# Side-chain swaps in an antibody Fv against a HEPN domain

The target was a HEPN domain-containing protein from Ignavibacteria bacterium RIFOXYC2_FULL_35_21; the sequence used may be one domain of it. The site lay on two helical stretches and an adjoining loop, with hydrophobic side chains set among many charged ones.

Target: MENEKLKELIKYRIERSKETLKDAEVAIENDRINNALNRIYYSAFYIVSALALKHNFSTSKHKQLLGWFNREFISTGKIESGLYKIYSKSFDTRQESDYEDFIEYEKSEAEQHFSDMLQFVSEIEKIILQD

Starting Fv: VH: EVQLQQSGTVLARPGASVKMSCEASGYTSTSHKIHWVKQRPGQGLEWIGAIHLEKGKTSYIQKFKGKAKLTAVTSTTSVYMELSSLTNEDSAVYYCTLYIAQTGFSYWGQGTLVTVSA VL: EIVLTQSPVTLSVTPGDSVSLSCRASRDILFFLHWFQQTSHESPRLLIKYTEELASGIPSRFSGSGSGTDFTLSINSVETEDFGMYFCQQYFLGRFTFGGGTKLEIK

Predicted starting complex, target first:
Amino acid sequence: MENEKLKELIKYRIERSKETLKDAEVAIENDRINNALNRIYYSAFYIVSALALKHNFSTSKHKQLLGWFNREFISTGKIESGLYKIYSKSFDTRQESDYEDFIEYEKSEAEQHFSDMLQFVSEIEKIILQD
Amino acid sequence: EVQLQQSGTVLARPGASVKMSCEASGYTSTSHKIHWVKQRPGQGLEWIGAIHLEKGKTSYIQKFKGKAKLTAVTSTTSVYMELSSLTNEDSAVYYCTLYIAQTGFSYWGQGTLVTVSA
Amino acid sequence: EIVLTQSPVTLSVTPGDSVSLSCRASRDILFFLHWFQQTSHESPRLLIKYTEELASGIPSRFSGSGSGTDFTLSINSVETEDFGMYFCQQYFLGRFTFGGGTKLEIK
Repeated sequence: MENEKLKELIKYRIERSKETLKDAEVAIENDRINNALNRIYYSAFYIVSALALKHNFSTSKHKQLLGWFNREFISTGKIESGLYKIYSKSFDTRQESDYEDFIEYEKSEAEQHFSDMLQFVSEIEKIILQD
Repeated sequence: EVQLQQSGTVLARPGASVKMSCEASGYTSTSHKIHWVKQRPGQGLEWIGAIHLEKGKTSYIQKFKGKAKLTAVTSTTSVYMELSSLTNEDSAVYYCTLYIAQTGFSYWGQGTLVTVSA
Repeated sequence: EIVLTQSPVTLSVTPGDSVSLSCRASRDILFFLHWFQQTSHESPRLLIKYTEELASGIPSRFSGSGSGTDFTLSINSVETEDFGMYFCQQYFLGRFTFGGGTKLEIK
């Protein structure tokens, strides 16, 4: 019964990550680049949150989740360090966008971040769904 | 109700140019693109390019750069595609389609048949 | 550029059969894969968006599945109006491509 509630929460966070990617694509299409970068980051946050739930870890704190992911999956070699770079780069980009009012990102840069994030979400989802 | 109305059948000679239209009606949203698709008889669908209705920005697949030219009238929801230096390979039906975020590519024009013959 | 490869090229069936059509992407596109139907001299019609979401007015005998690079359109109990061409389409980043199509024809 509690195991079924956990499965439902994990599924919900996976779905939320995917819906957030749809929002990012729409934002890029409409040249809302900072909004797109925000959505790209949150798609990573949601899918890694789902992974964390599966492994009995939960936090609302962005740096804690990034640190947990690095410690549990990257430093141990369970996941390629290239995937960590995708997640950490999206975190840094979101921070810069939120803090630096006059920083403008090119559409081509957002497109690359989006393409990388598709790979990231796909790979993390595969790991979540493995038993 | 969104509708896309395309101009009628065109008969053309090799080397000529043709200009066809696509007009969207029942449409009130901003930030939309009209996409153009080619289909030769008995063949699949081939993306040509797109034009943003308000901004007029265009994009084309490499194959159609220099072949197709998309333009829009800024005060309307009408777009045009001009095909130049026509050859038999340009004989096809040409569709326009409208992307809307919630519904995707649910709206298509009826197609414009272009026949190129000597 | 993302290439979509559909198989089979032609599928011959009788009404009432259940069928599956394949689409393979040249790179991981997650779930950004859509399906279109084109019957007899008509414009393409959206069937499924985002891998598995039925478009408005599409009968439930149509379904989609897959993820990443491998996608499937399934038709449960083919009806006579279903014969025609089926195309997969990828759309993101302001560009789209189509697969080469699968012709569903009566046996």

Binder residues carry HC or LC for heavy or light chain, and unprefixed residues belong to the target. Numbering is sequential along each chain rather than following an antibody scheme. All structures and outcomes here are model predictions, untested by experiment.

At the start, the light chain supplied most of the contacts, with LC L30, LC F32 and LC F92 gathered around L118. The heavy chain reached V26 and the loop residue D31.

## Trial 1: HC K33H and LC R27N/L30I

This combination ranked far lower than the start. HC K33 had sat near the like-charged K107, LC R27 had hydrogen-bonded to S115, and LC L30 had rested against L118, V121 and S122. The variant could not be placed reliably on the target, so no single swap could be blamed.

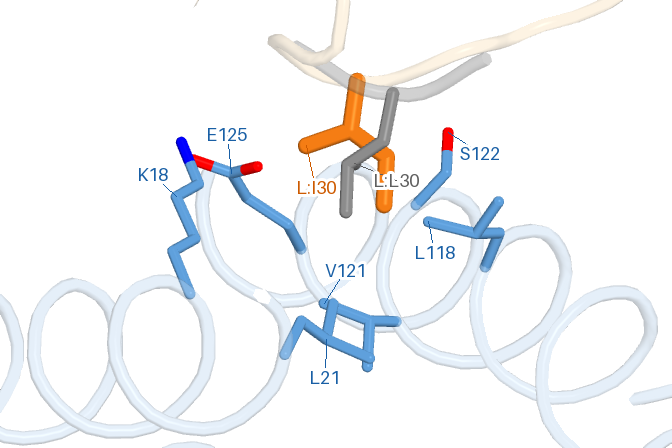
LC L30I near L118, V121 and S122, with the old side chain gray, the new one orange and target residues blue. In every panel, a dashed line is a polar contact in that particular model; the text counts only contacts that most of the models share.

## Trial 2: HC Y99F and LC L30I/L93I

The design ranked far worse than the start, with no dependable pose. HC Y99, which only grazed E25 and V26, lost its hydroxyl, and LC L93 had lain against I28, E111 and F114. Isoleucine branches closer to the backbone than leucine, which may have disturbed either light-chain contact.

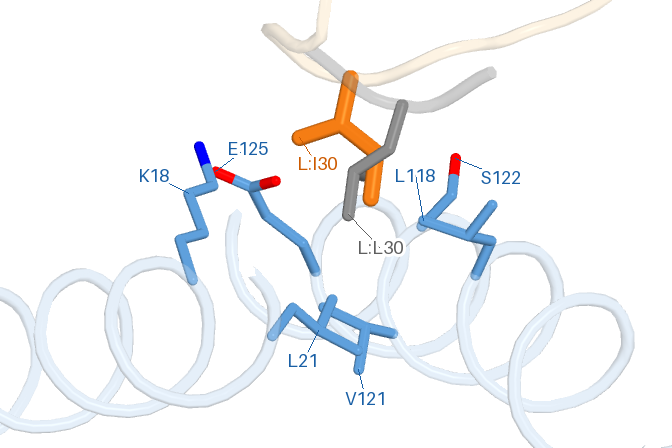
LC L30I with L21, L118, V121 and S122.

## Trial 3: HC A101Y and LC D28H/F92N

These swaps were predicted to be neutral and were not kept. HC Y101 met V26 as the alanine had. LC H28 preserved the hydrogen bond to S122 without placing a negative charge beside E123, while LC N92 traded packing on F114 and L118 for a hydrogen bond to S115. Gains and losses may have cancelled.

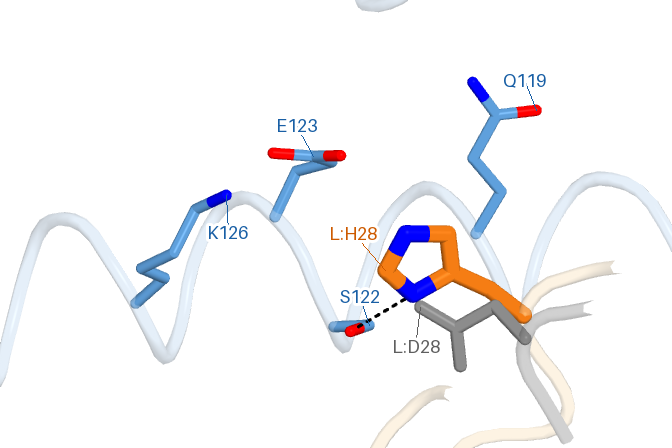
LC D28H beside S122, E123 and K126.

## Trial 4: LC F32Y/Y50H

The pair ranked far below the start. LC F32 had nestled among L21, K22, E25, F114 and L118; the tyrosine hydrogen-bonded to E25 but kept only its packing against L118. LC H50 still touched K22. The pose shifted and LC Y91 lost its bond to E29, which new heavy-chain contacts with E25 and E29 apparently could not repay.

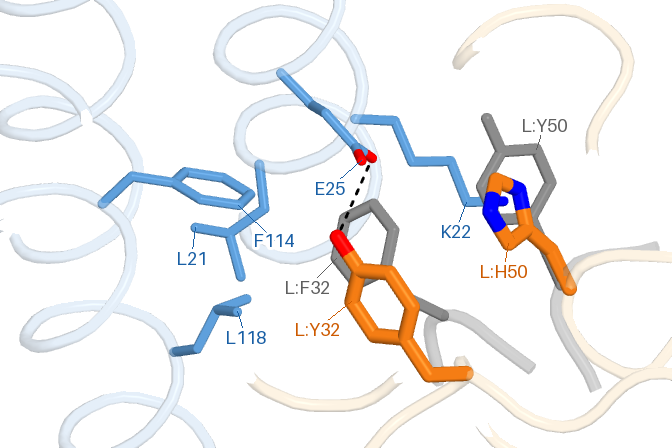
LC F32Y/Y50H with L21, K22, E25, F114 and L118.

## Trial 5: HC K57R/Q102K

This design was predicted to bind more tightly and became the best design so far. Neither original residue had made a steady contact. HC R57 formed a salt bridge with D31, despite lying near K107, and HC K102 formed one with D23 while lying along K22 and V26. Pairing long basic side chains with carboxylates probably helped, though the two contributions could not be separated.

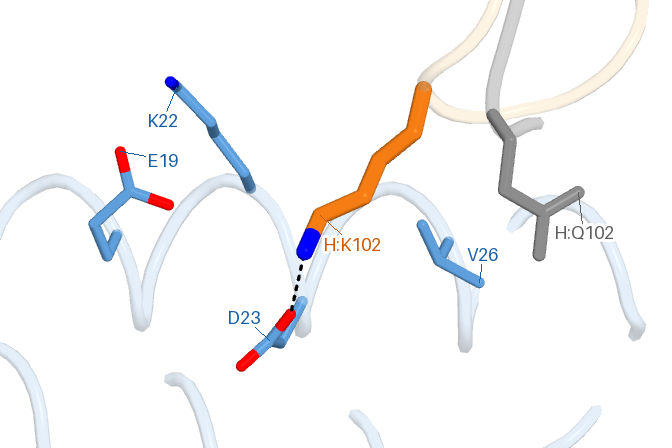
HC Q102K near K22, D23 and V26, with the old binder laid onto the new pose.

## Trial 6: HC K102W and LC R27K

Against the trial 5 design, these ranked far worse, and no reliable complex emerged. Tryptophan could not reproduce the salt bridge from HC K102 to D23. Lysine preserved the charge of LC R27 but lacked the guanidinium group of the residue that had bonded to S115. Either change might have mattered.

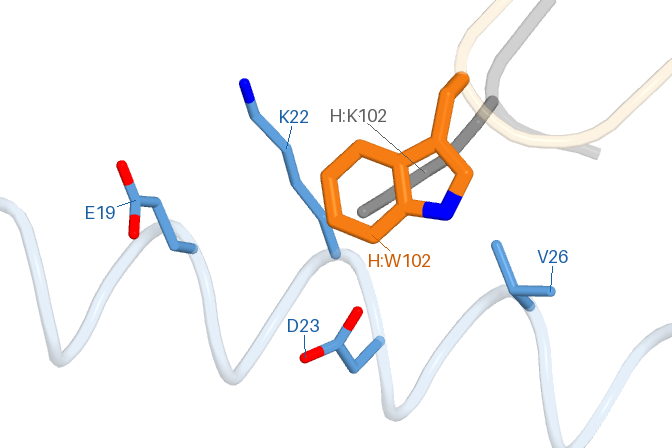
HC K102W with K22, D23 and V26.

## Trial 7: HC Y99N and LC Y50R/L93F

The swaps were predicted to be strongly deleterious, and the pose became uncertain. HC Y99 had only brushed E25, but LC Y50 had hydrogen-bonded to it and leaned on K22, where arginine risked repulsion. LC L93 had touched E111, and phenylalanine may have been too bulky there.

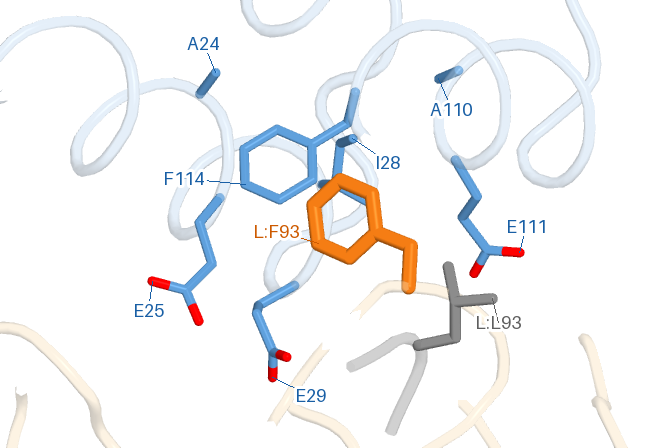
LC L93F near I28, E111 and F114.

## Trial 8: HC K33R and LC F92V/L93A

This set ranked higher than the trial 5 design and replaced it as the best design so far. HC R33 remained near K107 but, unlike the lysine, packed against E29, hydrogen-bonded to its backbone and formed a salt bridge with D31. LC V92 kept the contacts with F114 and S115 and added L118, while LC A93 still touched E111.

Elsewhere, HC H35 gained a bond to E29 and LC F32 settled against K22, while HC K102 lost its packing on K22 and V26. Arginine's reach and a slimmer CDR-L3 may both have improved the fit.

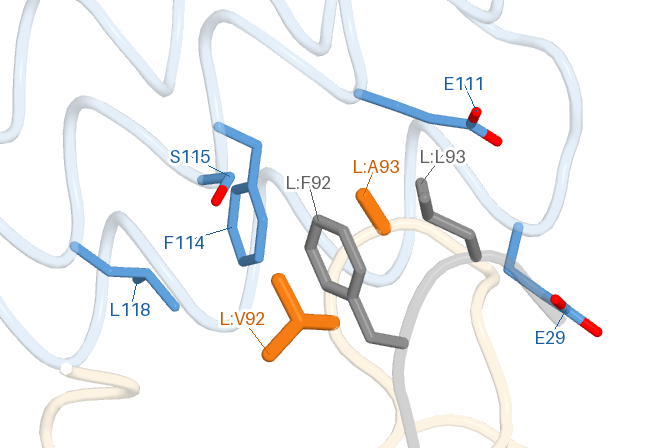
LC F92V/L93A with E111, F114, S115 and L118.

## Trial 9: HC S31D and LC E52D

The variant ranked level with the trial 8 design and was not kept. HC S31 had grazed N30, and the aspartate formed a salt bridge with the target's R32, perhaps too exposed to add much. LC position 52 made no steady contact with either side chain.

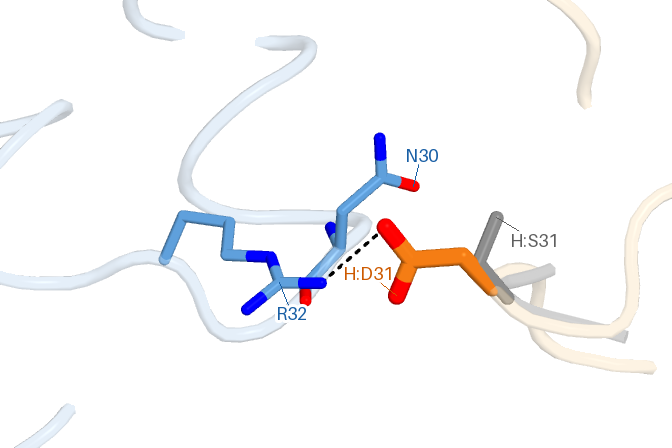
HC S31D beside the target's N30 and R32.

## Trial 10: LC R27G/D28V/F32S

The result ranked far lower and had no trustworthy pose. LC R27 had been only lightly touching S115, but valine could not replace the bond from LC D28 to S122. Serine removed the LC F32 ring from between the two helices, plausibly the largest loss.

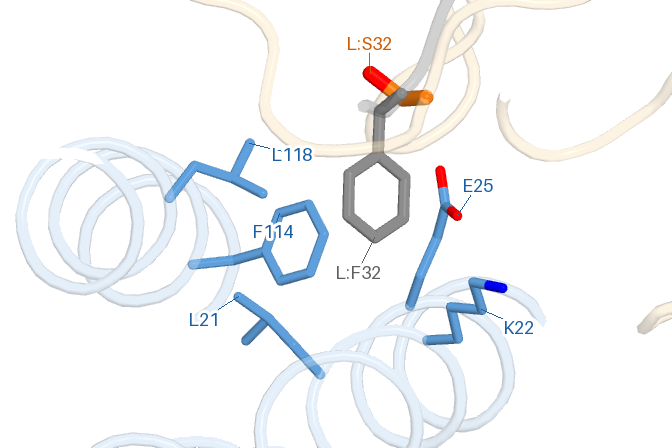
LC F32S among L21, K22, E25, F114 and L118.

## Trial 11: HC Y99T and LC F32Y

This pair was predicted to bind far more weakly than the trial 8 design. HC T99 still touched E29 but lost the tyrosine's hydrogen bond to E25, and HC A101 came away from V26. LC Y32 retained the phenylalanine's packing and bonded to the backbone of L21 and K22. Both designs containing LC F32Y had fared badly, suggesting a cost to burying its hydroxyl, though neither isolated the swap.

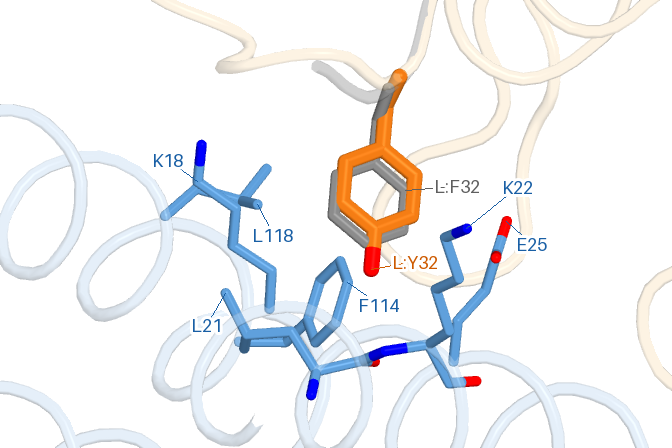
LC F32Y with L21, K22, E25, F114 and L118.

## Trial 12: HC H32Q and LC L30I

These swaps ranked worse. HC Q32 turned a glancing contact with N30 into a hydrogen bond, and LC I30 added K18 to the leucine's contacts with L118, V121 and S122. LC D28 also gained a salt bridge with K126. The loss of the bond from HC Y99 to E25 may have counted, but the contacts did not clearly explain the decline.

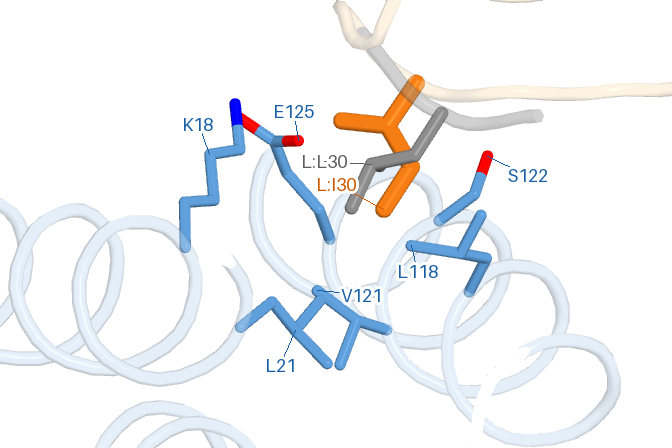
LC L30I near K18, L118, V121 and S122.

## Trial 13: LC R27Y/Y91D

The design ranked far worse and could not be positioned with confidence. LC R27 had little contact to lose, whereas LC Y91 had both packed against E29 and hydrogen-bonded to it. An aspartate there would probably be repelled by E25 and E29.

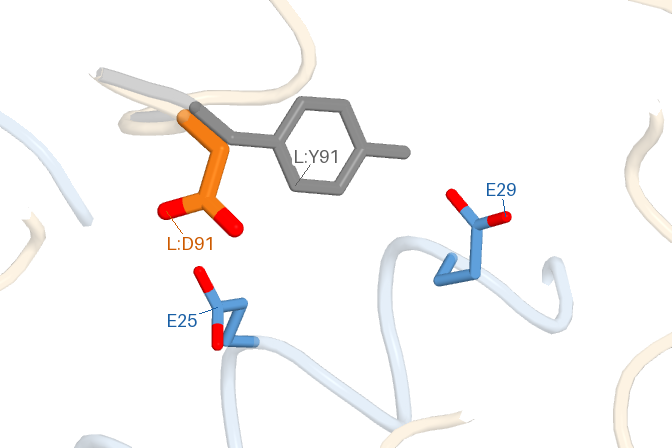
LC Y91D near E25 and E29, with the variant laid onto the earlier design's pose.

## Trial 14: HC S31D/E54A and LC E52D

The predicted effect was neutral, so the trial 8 design stayed. HC D31 again paired with the target's R32, this time also packing against N30. HC position 54 and LC position 52 made no steady contacts before or after. Compared with trial 9, adding HC E54A made no evident difference.

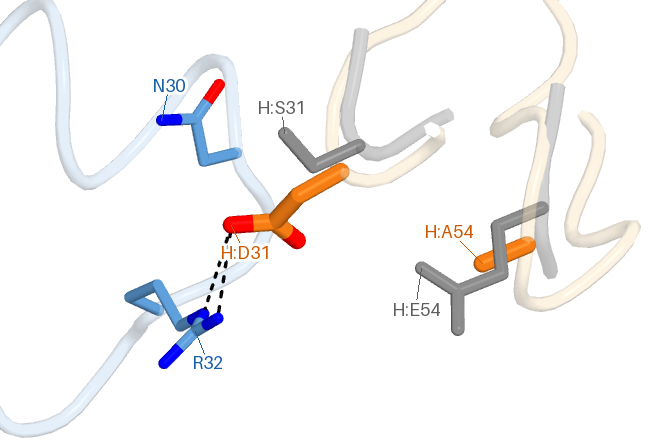
HC S31D/E54A with the target's N30 and R32.

## Trial 15: LC D28S/E53D

The pair ranked about the same and was not carried forward. LC S28 kept the bond to S122, touched Q119 and removed the charge beside E123. The shorter LC D53 lost the salt bridge to K22, but also the unfavorable approach to E19. Amid small packing changes elsewhere, these effects seemed to balance.

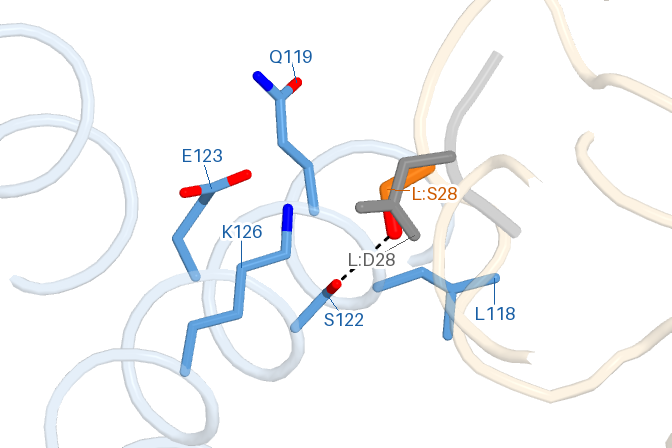
LC D28S beside Q119, S122 and E123.

## Trial 16: HC R33I and LC G94D

These were predicted to be strongly deleterious. HC I33 still packed against E29 but lost the backbone hydrogen bond and the salt bridge to D31; relief from the nearby K107 apparently did not compensate. LC D94, like the glycine, only grazed E111, although its charge or reduced backbone freedom could also have hurt.

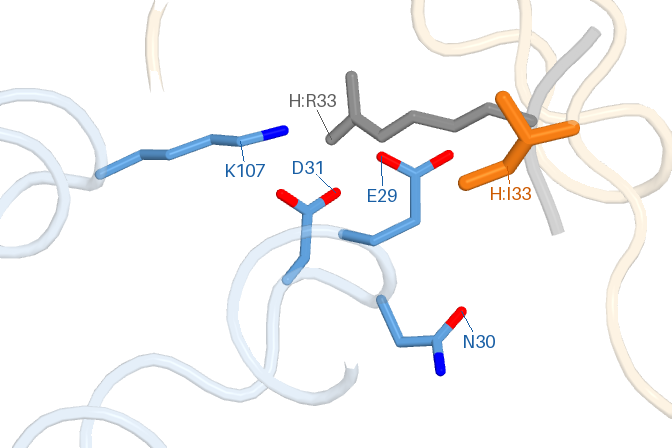
HC R33I with E29, D31 and K107.

## Trial 17: HC S31D and LC Y91S/R95K

The ranking was essentially unchanged, and the swaps were not kept. HC D31 again bridged to the target's R32, and LC K95 brushed E111, where the arginine had made no steady contact. LC S91 gave up the tyrosine's contacts with E29 and hydrogen-bonded to E25, suggesting that a neutral donor could serve without the ring.

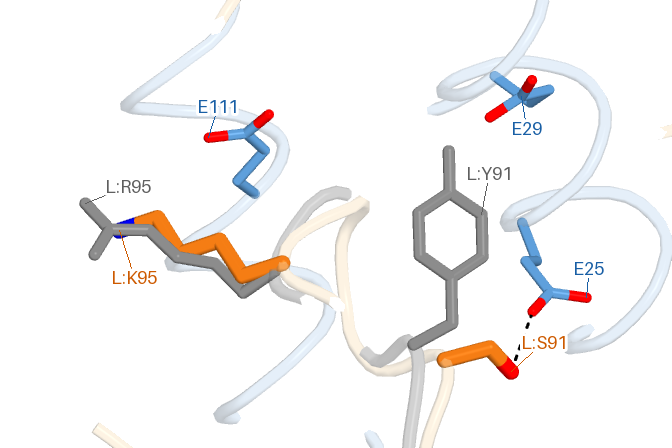
LC Y91S/R95K with E25, E29 and E111.

## The final design

The best design overall came from trial 8 and carried HC K33R/K57R/Q102K and LC F92V/L93A. It ranked far better than the start, with a confidently predicted interface.

Final Fv: VH: EVQLQQSGTVLARPGASVKMSCEASGYTSTSHRIHWVKQRPGQGLEWIGAIHLEKGRTSYIQKFKGKAKLTAVTSTTSVYMELSSLTNEDSAVYYCTLYIAKTGFSYWGQGTLVTVSA VL: EIVLTQSPVTLSVTPGDSVSLSCRASRDILFFLHWFQQTSHESPRLLIKYTEELASGIPSRFSGSGSGTDFTLSINSVETEDFGMYFCQQYVAGRFTFGGGTKLEIK

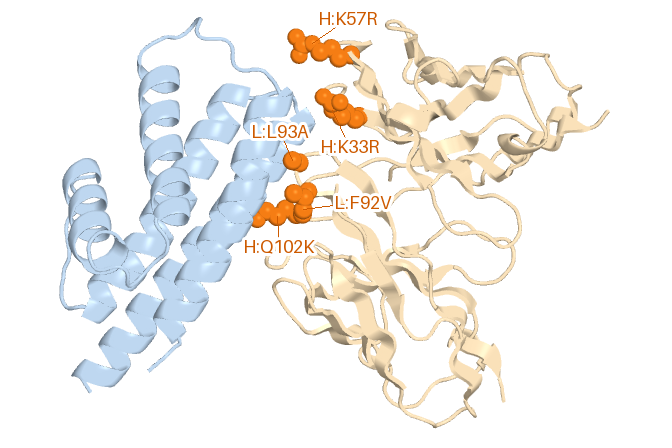
The final complex, with the target pale blue, the binder pale orange and side chains that differ from the start as orange spheres.

## What this target wants

The predictions favored hydrophobic packing on the patch formed by L21, F114, L118 and V121, with phenylalanine at LC 32, leucine at LC 30 and compact valine and alanine at LC 92 and 93. LC F31 and LC Y50 covered K22 alongside it.

On the acidic side, they favored arginines at HC 33 and 57 for D31, and hydrogen-bond donors for E25 and E29, supplied by HC H35, HC Y99, LC Y50 and LC Y91. Lysine at HC 102 arrived with an improvement, although it was not among the final design's main contacts. LC 28 tolerated several polar side chains that bonded to S122, while a peripheral salt bridge to the target's R32 brought no evident gain.

The predictions argued against tyrosine or serine at LC 32, isoleucine at LC 30, isoleucine or phenylalanine at LC 93, an acid at LC 91 and a hydrophobic residue at HC 33. Every design that replaced HC Y99, LC Y50 or LC R27 also ranked far lower, the last despite its marginal contact in the final design. Because all these swaps came in combinations, each warning remains an inference.